The target is the Cys-tRNA(Pro)/Cys-tRNA(Cys) deacylase YbaK: MGNFEEKLIQYMCHHHIAAKHLTFQESCHSVEEAARAANALPEDLVKNICLIDEHDNLIVAIVKGEDKVDPAKISKLLNIKKPRTAKPEEILEKTGYICGGVPSFGYAAVYLIDAMVMEKDIVYSGGGSQNSLVKISPQELLRANGGKVADIRK

The starting design is a 76-residue minibinder: GQLEIIQKFIDEINSILSALSKDEVEEIMEKFAEENGYELAGVLQDDEYTYVYFVDQENDDEDYKDYLLFKIKRKQ

Computed backbone of the complex, before any changes:
């Protein structure tokens, strides 16, 4: 049991994050569905790709919904072995959110933000559930997660 | 595609799935995955939902996996 949306909303409020939490009646299974639900352009959605390094540490790679993460670039950037995909159970354990709803902040991780995300005025990220998003500027997203901006997309 | 096929299966047996434990759902989903050439990534469960994850094979990438999530509302 968990109200993941409520947990994230309280985190955003407590940390004064300049963003909007959006909730929908329908579950969003894709970038296209999420964009339609938010009345947003698909190009303004971001994904939070959860990876695990060789020391069992969580890396969250934030890329545009149309892009794919390049783990080899992450390996070079961080001087680590190429990280692997986190399993759904590991994502829940390490982030406190279910896979499919993971936000871009609010849990301990190494956050990497793709340079092309920073060129957007507004992005939509995971909102804690398959039925929610966070509408936020890339600058506020970076402030909220303390991440590193780098070229990490394929 | 894969999403529609899985969603249709889940919808067809939803009343059964909604009453089952995590392990029972996992067993059914593993069999379904084998029969259709899919990969089950895991099953999680809390008081309200069973969460079923498949590897998204239509978003094929050699370096990392994406997942499709299907939620099943639990009875009671």
């Amino acid at each position: 049991m968990g109200n993941f949306e409520e947990k994230l909303i309280q985190y955003m409020c407590h940390h004064h994050i300049a963003a909007k939490h959006l909730t929908f009646q329908e579950s969003c299974h894709s970038v296209e569905e999420a964009a339609r639900a938010a009345n947003a352009l698909p190009e303004d959605l971001v994904k939070n790709i959860c990876l695990i390094d060789e020391h069992d540490n969580l890396i969250v790679a934030i890329v545009k919904g149309e892009d794919k993460v390049d783990p080899a670039k992450i390996s070079k950037l961080l001087n680590i072995k190429k990280p692997r995909t986190a399993k759904p159970e590991e994502i829940l354990e390490k982030t406190g959110y279910i896979c499919g709803g993971v936000p871009s902040f609010g849990y301990a991780a190494v956050y990497l933000i793709d340079a092309m995300v920073m060129e957007k005025d507004i992005v939509y990220s995971g909102g804690g559930s398959q039925n929610s998003l966070v509408k936020i500027s890339p600058q506020e997203l970076l402030r909220a997660n303390g991440g590193k901006v780098a070229d990490i997309r394929k | 595609g894969q999403l529609e096929i899985i969603q249709k299966f889940i919808d067809e047996i939803n009343s059964i799935l909604s009453a089952l434990s995590k392990d029972e759902v996992e067993e059914i989903m593993e069999k379904f995955a084998e029969e259709n050439g899919y990969e089950l990534a895991g099953v999680l469960q809390d008081d309200e939902y069973t969460y079923v994850y498949f590897v998204d094979q239509e978003n094929d990438d050699e370096d990392y996996k994406d997942y499709l999530l299907f939620k099943i509302k639990r009875k009671q």

The site on YbaK combines nonpolar residues, including Ile49, Pro71, Pro88, Leu92 and Ile98, with charged ones such as Lys47, Lys68, Lys82, Glu89 and Lys154. The binder meets it mainly through its strands and a loop. All structures and changes in binding described here come from computation, not experiment. Each variant makes substitutions in the template, the best binder design so far.

Q: Binder Asn59, in a loop, hydrogen-bonds to target Lys68. What does Asn59→Tyr do?

A: Predicted affinity is about the same, and the template stays. The ring rests against Lys68 in place of the hydrogen bond, while binder Tyr64 loses touch with that lysine. The gain and losses may cancel.

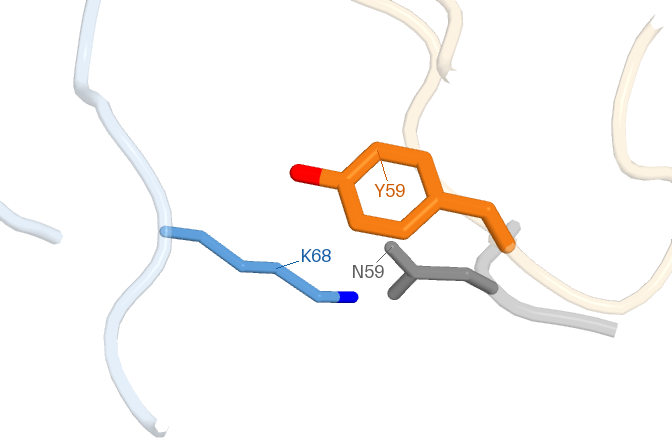
Asn59→Tyr beside target Lys68, with the old side chain gray, the new one orange and the target blue. Here and below, any dashes link polar atoms that lie close in one sampled model; only those that persist from model to model count as bonds in the text.

Q: In the binder's loops, Asp46 has no stable contact, while Tyr64 lies against target Ile49, Lys68, Val69 and Pro71 and hydrogen-bonds to the Val69 backbone. How does Asp46→Met/Tyr64→Ser fare?

A: It is a far poorer predicted binder. Met46 reaches target Phe4 and Leu92, but Ser64 only grazes the site, and several other contacts rearrange. Losing the aromatic ring is the likely cost, though the pair does not isolate it.

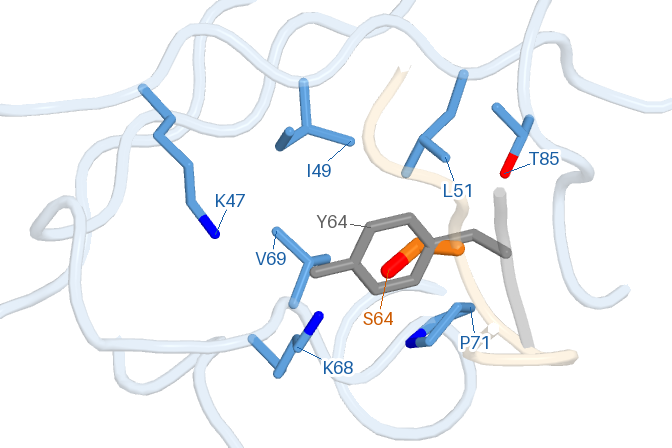
Tyr64→Ser among target Ile49, Lys68, Val69, Pro71 and Thr85.

Q: Ala41, on the binder's first strand, touches target Pro88. Loop residue Lys65 lies against target Thr85 and hydrogen-bonds to it through its own backbone. What follows from Ala41→Leu/Lys65→Asn?

A: The modelled interface deteriorates. Leu41 still meets Pro88 and Asn65 keeps only the backbone bond, while binder Tyr67 loses its hold on target Thr85, Ala86 and Pro88. The bulkier leucine may displace that tyrosine, but either substitution could contribute.

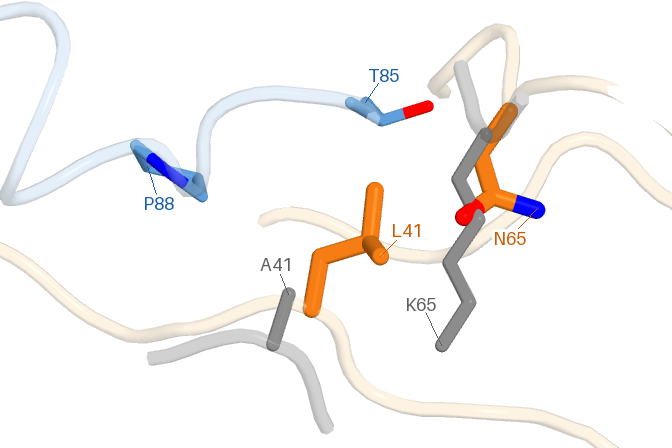
Ala41→Leu/Lys65→Asn with target Thr85 and Pro88.

Q: Leu44, also on the first strand, sits against target Pro88, Glu89 and Leu92. How does Leu44→Glu compare?

A: Predicted affinity is lower. Glu44 touches only Glu89, putting like charges together. Repulsion and the loss of nonpolar contact probably both count against it.

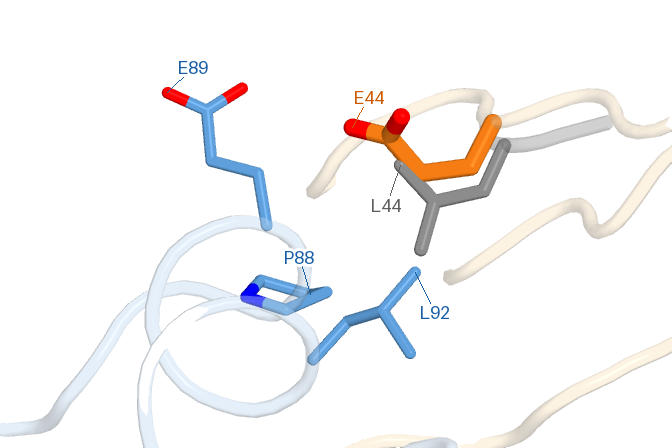
Leu44→Glu facing target Pro88, Glu89 and Leu92.

Q: Glu26, in the binder's second helix, makes no lasting target contact, and Asn59 hydrogen-bonds to target Lys68. What comes of Glu26→Lys/Asn59→Asp?

A: The variant finishes about level in the prediction and is not kept. Lys26 stays off the interface and Asp59 forms a salt bridge with Lys68, while packing against target His29 and Thr85 lessens. An exposed salt bridge may offer little over the hydrogen bond it replaces.

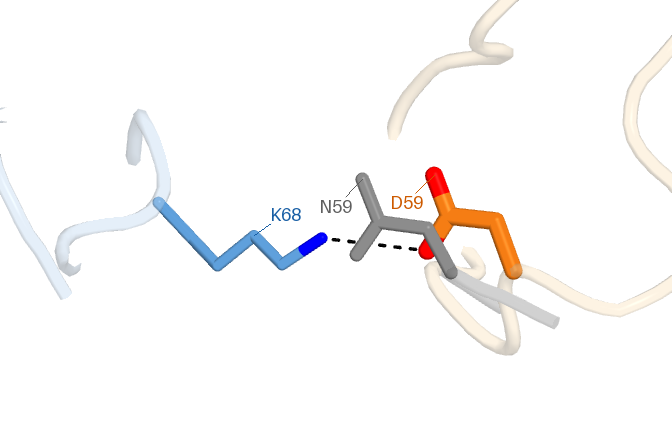
Asn59→Asp next to target Lys68.

Q: Lys71, on the binder's third strand, hydrogen-bonds to target Asn131. What is the effect of Lys71→Arg?

A: Predicted affinity is essentially unchanged, so lysine stays. Arginine makes the same bond, suggesting that either long, positive donor serves here.

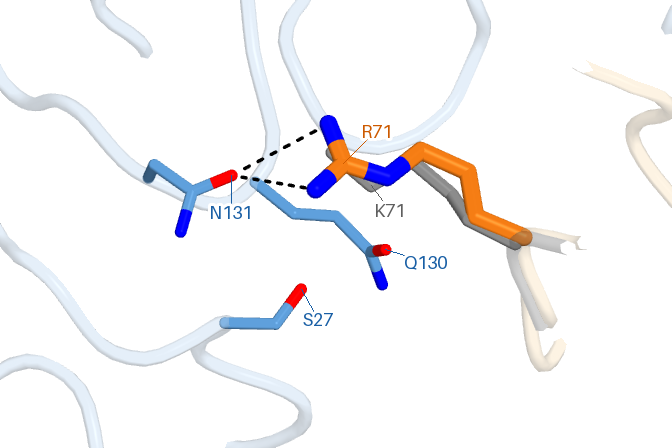
Lys71→Arg near target Ser27, Gln130 and Asn131.

Q: Binder loop residue Asp60 only brushes target Lys68, whereas Tyr64 spans the target patch around Ile49, Val69 and Pro71. Where does Asp60→Met/Tyr64→Arg rank?

A: It comes out behind in the prediction. Met60 finds no stable partner, and Arg64 keeps only the contact with Ile49, without the bond to the Val69 backbone. A flexible, charged chain seems a poor stand-in for the ring, although Met60 may share the blame.

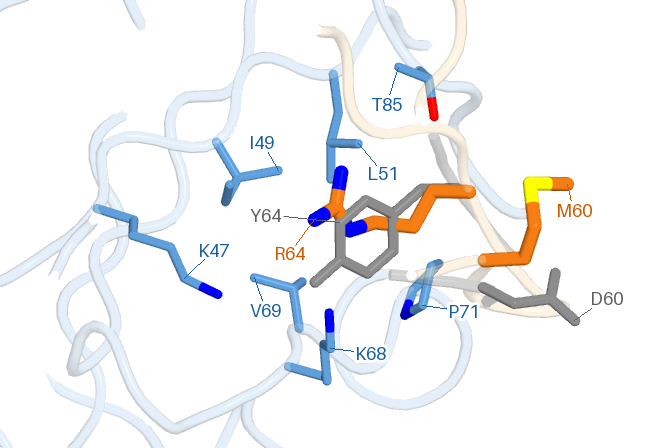
Asp60→Met/Tyr64→Arg with target Ile49, Lys68, Val69 and Pro71.

Q: Binder Ala41 presents just a methyl group to target Pro88. What happens with Ala41→Arg?

A: Predicted affinity is much lower. Arg41 still touches Pro88, but binder Tyr64 parts from target Pro71, and binder Lys65 no longer rests against target Thr85. The long side chain probably lacks room and shifts how the binder sits.

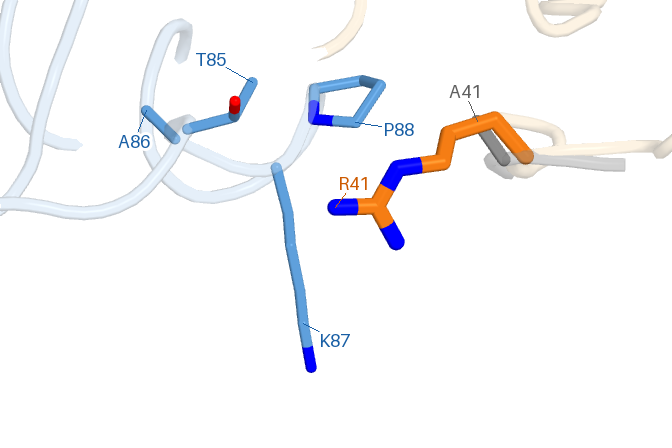
Ala41→Arg beside target Thr85, Ala86, Lys87 and Pro88.

Q: Binder Tyr64 combines nonpolar packing with a bond to the backbone of target Val69, while loop residue Arg74 has no regular partner on the target. How does Tyr64→Asp/Arg74→Lys do?

A: This is a poorer predicted binder. Asp64 keeps the backbone bond, touches target Lys68 and forms a salt bridge with target Lys47, but leaves Ile49 and Pro71. Lys74 remains off the interface. The added charge pair apparently cannot replace the ring's packing.

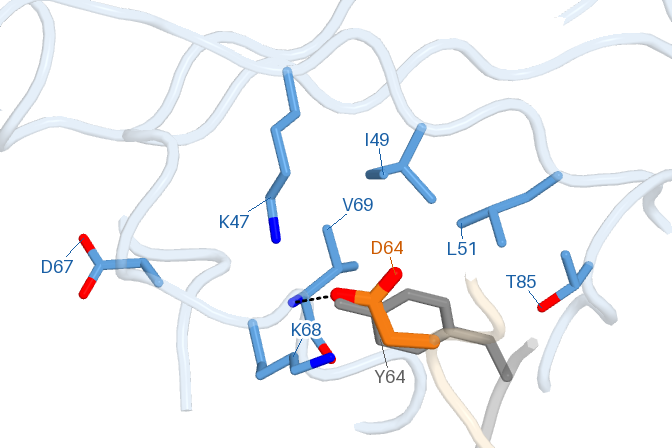
Tyr64→Asp among target Lys47, Ile49, Lys68 and Val69.

Q: What does Ala41→Leu do alone, where the binder's alanine meets target Pro88?

A: The modelled interface deteriorates sharply. Leu41 keeps the proline contact, but binder Tyr67 loses target Thr85 and its bond to the target Ala86 backbone, and gains elsewhere do not compensate. Leucine thus suffices to do harm, probably by crowding. The contacts leave unclear why the version with Asn65 suffers less.

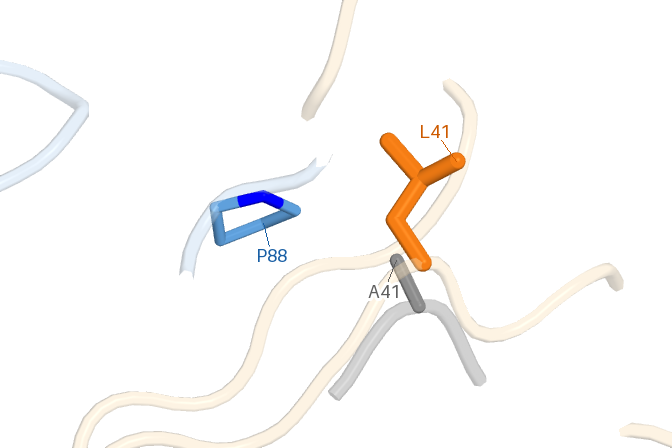
Ala41→Leu against target Pro88.

Q: Ile13, in the binder's first helix, has no persistent contact with the target. What results from Ile13→Asn?

A: Predicted affinity is higher, and this variant becomes the template. Asn13 makes no stable target contact either, and binder Tyr64 loses its contact with target Lys68. The contacts do not explain the gain.

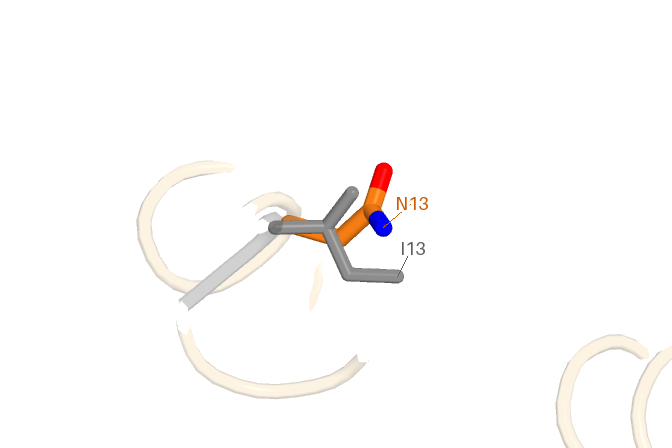
Ile13→Asn, with no target residue near enough to be drawn.

Q: In the new template, Ala41 still lies against target Pro88. How does Ala41→Ile compare?

A: It falls behind in the prediction. Ile41 touches Pro88, but binder Leu44 loses target Leu92. As with leucine and arginine, a larger residue disturbs other contacts, which suggests that space here is tight.

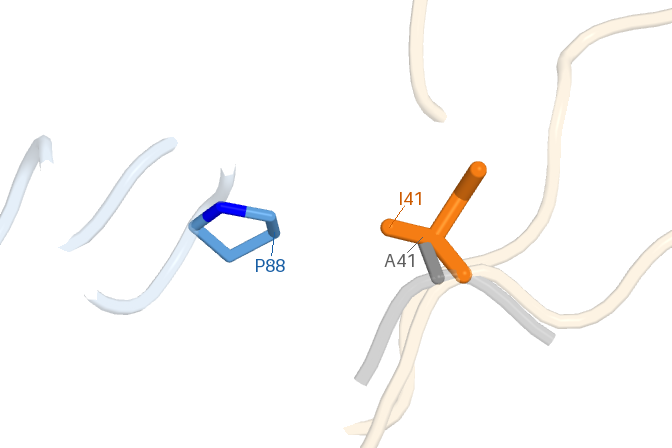
Ala41→Ile next to target Pro88.

Q: Binder Lys65 contacts target Thr85, and Leu68 on the third strand skims target His29. What does Lys65→His/Leu68→His bring?

A: Predicted affinity is lower. Both histidines preserve the contacts of the residues they replace, though binder Leu3 loses His29. That small difference gives no clear explanation, and neither substitution can be singled out.

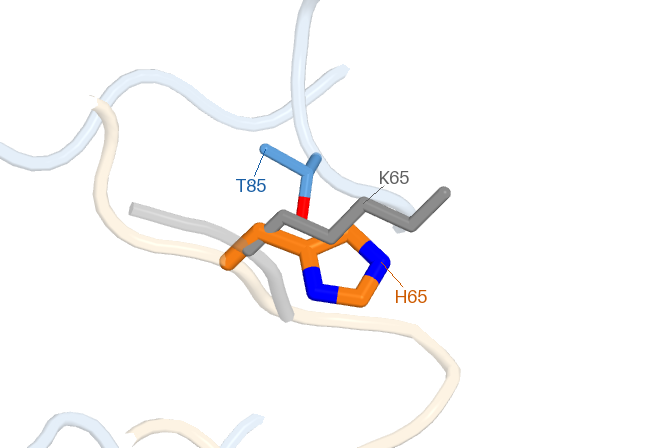
Lys65→His beside target Thr85.

Q: In this template Leu44 touches target Glu89 and Leu92, and loop residue Asp61 forms a salt bridge with target Lys154. What about Leu44→Tyr/Asp61→Glu?

A: The variant comes out far behind in the prediction. Tyr44 retains only Leu92. Glu61 keeps the salt bridge and reaches target Lys68, which loses a hydrogen bond with the backbone of binder Asn59. The ring may fit poorly, or the longer acid may disturb the loop.

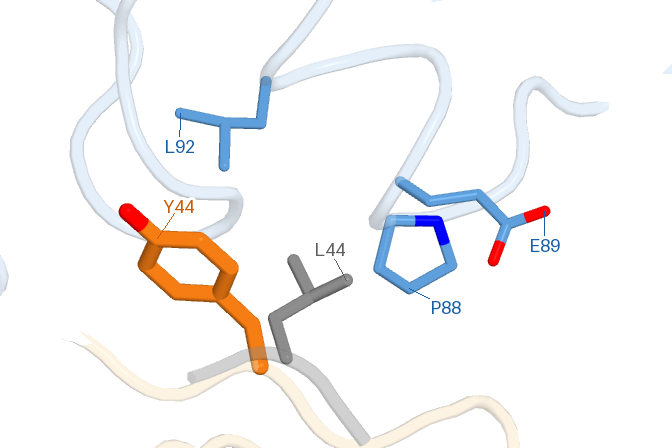
Leu44→Tyr facing target Pro88, Glu89 and Leu92.

Q: Binder Tyr64 now covers target Ile49, Val69 and Pro71 and bonds to the Val69 backbone. How does Tyr64→Ser fare by itself?

A: It gives a poorer predicted binder. Ser64 makes only glancing contact with target Val69 and Thr85. This isolates the value of the tyrosine, whose size presumably lets it cover the patch and reach the backbone at once.

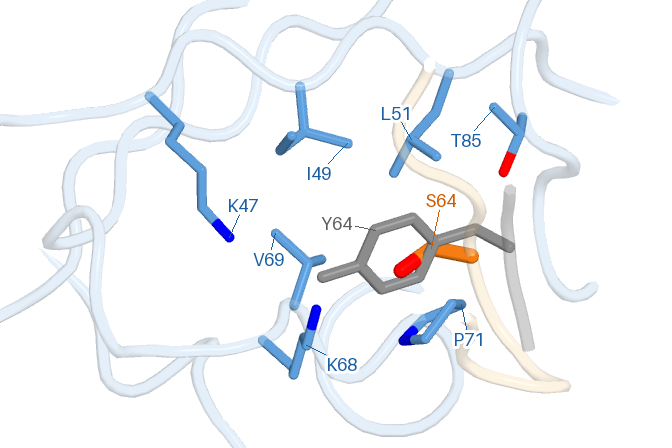
Tyr64→Ser with target Ile49, Val69, Pro71 and Thr85.

Q: Binder loop residue Asp63 touches target Pro71 and forms salt bridges with target Lys82 and Lys154, but sits near the target's negative Asp70. What is the net effect of Asp63→Gln?

A: The modelled interface deteriorates. Gln63 keeps the Pro71 contact and removes the like-charge pairing, but gives up the salt bridges. Attraction to the lysines appears to outweigh the repulsion.

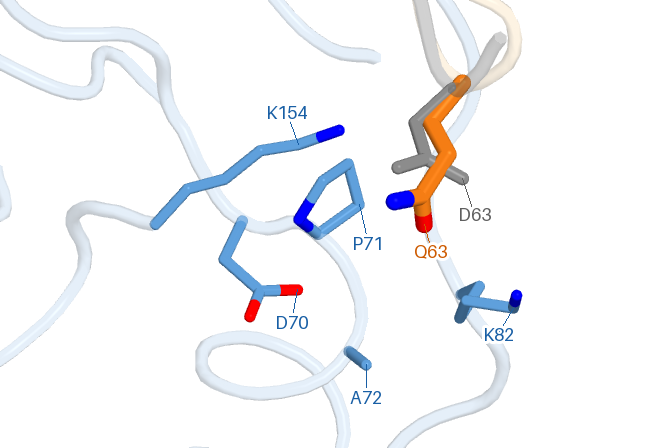
Asp63→Gln among target Asp70, Pro71, Lys82 and Lys154.

Q: Leu69, on the binder's third strand, leans on target Gln130 and hydrogen-bonds to it through its own backbone. What does Leu69→Met change?

A: Predicted affinity holds about steady, and leucine is retained. Methionine preserves both interactions, as is plausible for a similarly sized nonpolar residue and a bond that needs no particular side chain.

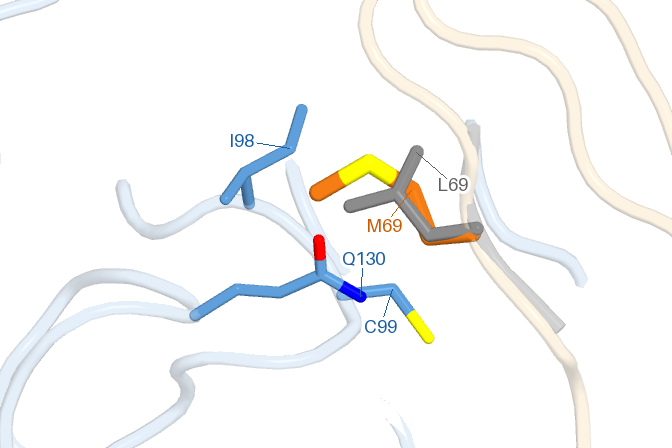
Leu69→Met near target Ile98, Cys99 and Gln130.

Q: Asp46 sits in a binder loop without a stable target partner. Where does Asp46→Pro rank?

A: It comes out ahead in the prediction and becomes the template. Pro46 settles against target Phe4 and Leu92, although binder Leu3 leaves target His29 and binder Leu69 loses its bond to target Gln130. A nonpolar ring probably suits this patch better than a carboxylate, and may stiffen the loop. Met46 reaches the same patch, but any benefit there could be masked by the accompanying Tyr64→Ser.

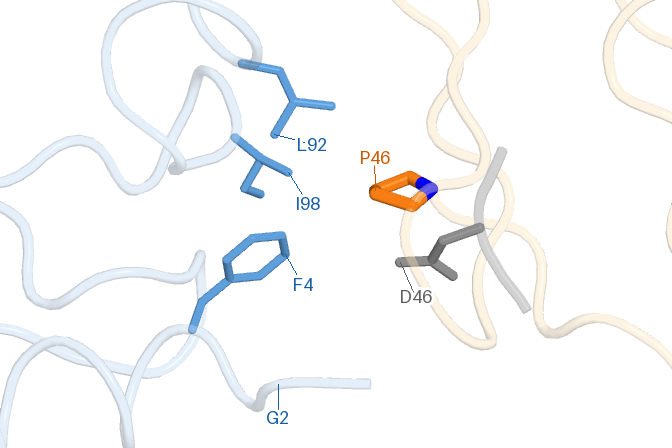
Asp46→Pro with target Phe4, Leu92 and Ile98.

Q: Leu3, in the binder's first helix, now lacks a lasting contact, and loop residue Asp66 forms a salt bridge with target Lys68. How does Leu3→Lys/Asp66→Glu do?

A: The modelled interface improves, and both substitutions are kept. Lys3 lies against target His29, while Glu66 moves the salt bridge to target Lys47 and touches target Ile49 as well. Glutamate's extra reach may help, but the credit cannot be divided.

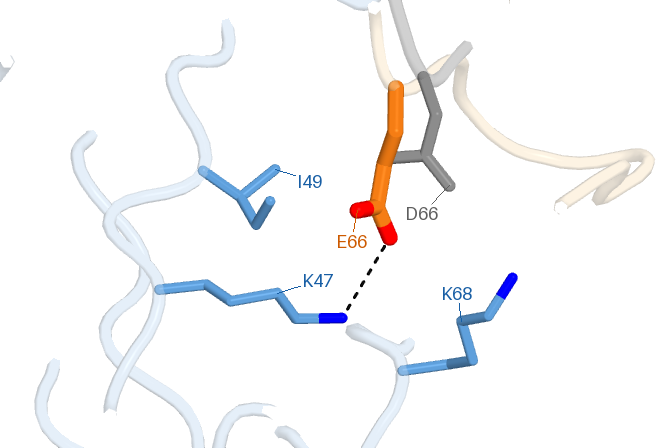
Asp66→Glu among target Lys47, Ile49 and Lys68.

The best design overall carries Leu3→Lys/Ile13→Asn/Asp46→Pro/Asp66→Glu. It is a far better predicted binder than the start, with a confidently modelled interface.

Its sequence is: GQKEIIQKFIDENNSILSALSKDEVEEIMEKFAEENGYELAGVLQPDEYTYVYFVDQENDDEDYKEYLLFKIKRKQ

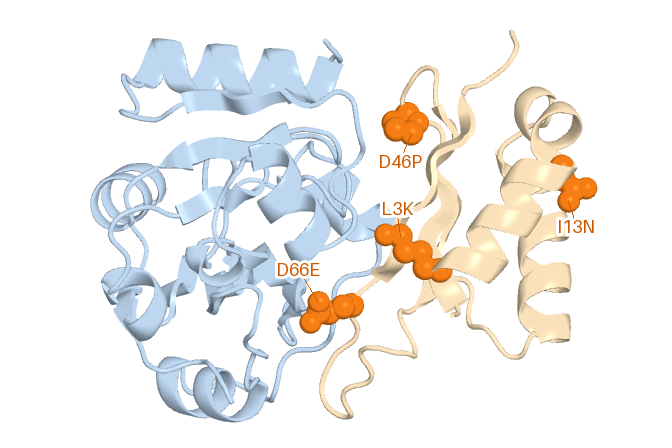
The final complex, with the target pale blue, the binder pale orange and the side chains that differ from the start as orange spheres.

The predictions favor a binder that covers YbaK's nonpolar patches with closely fitting side chains: a small Ala41 against target Pro88, Leu44 and Pro46 around target Leu92, and an aromatic Tyr64 over target Ile49 and Pro71, bonded to the Val69 backbone. Binder Tyr51, Tyr53 and Tyr67 add contacts around target Pro88, Ile98 and Cys99, though no variant replaces them.

Facing the target's lysines, the predictions favor an acidic loop, most clearly at binder Asp63, with Asp61 and Glu66 also forming salt bridges. Glu66 and Lys3 are supported only as a pair, and Asn13 helps for no evident reason. Binder positions 59, 69 and 71 tolerate the substitutions tried. The changes to avoid are added bulk at 41, an acid or possibly a large ring at 44, loss of the charge at 63, and a small or charged replacement for Tyr64.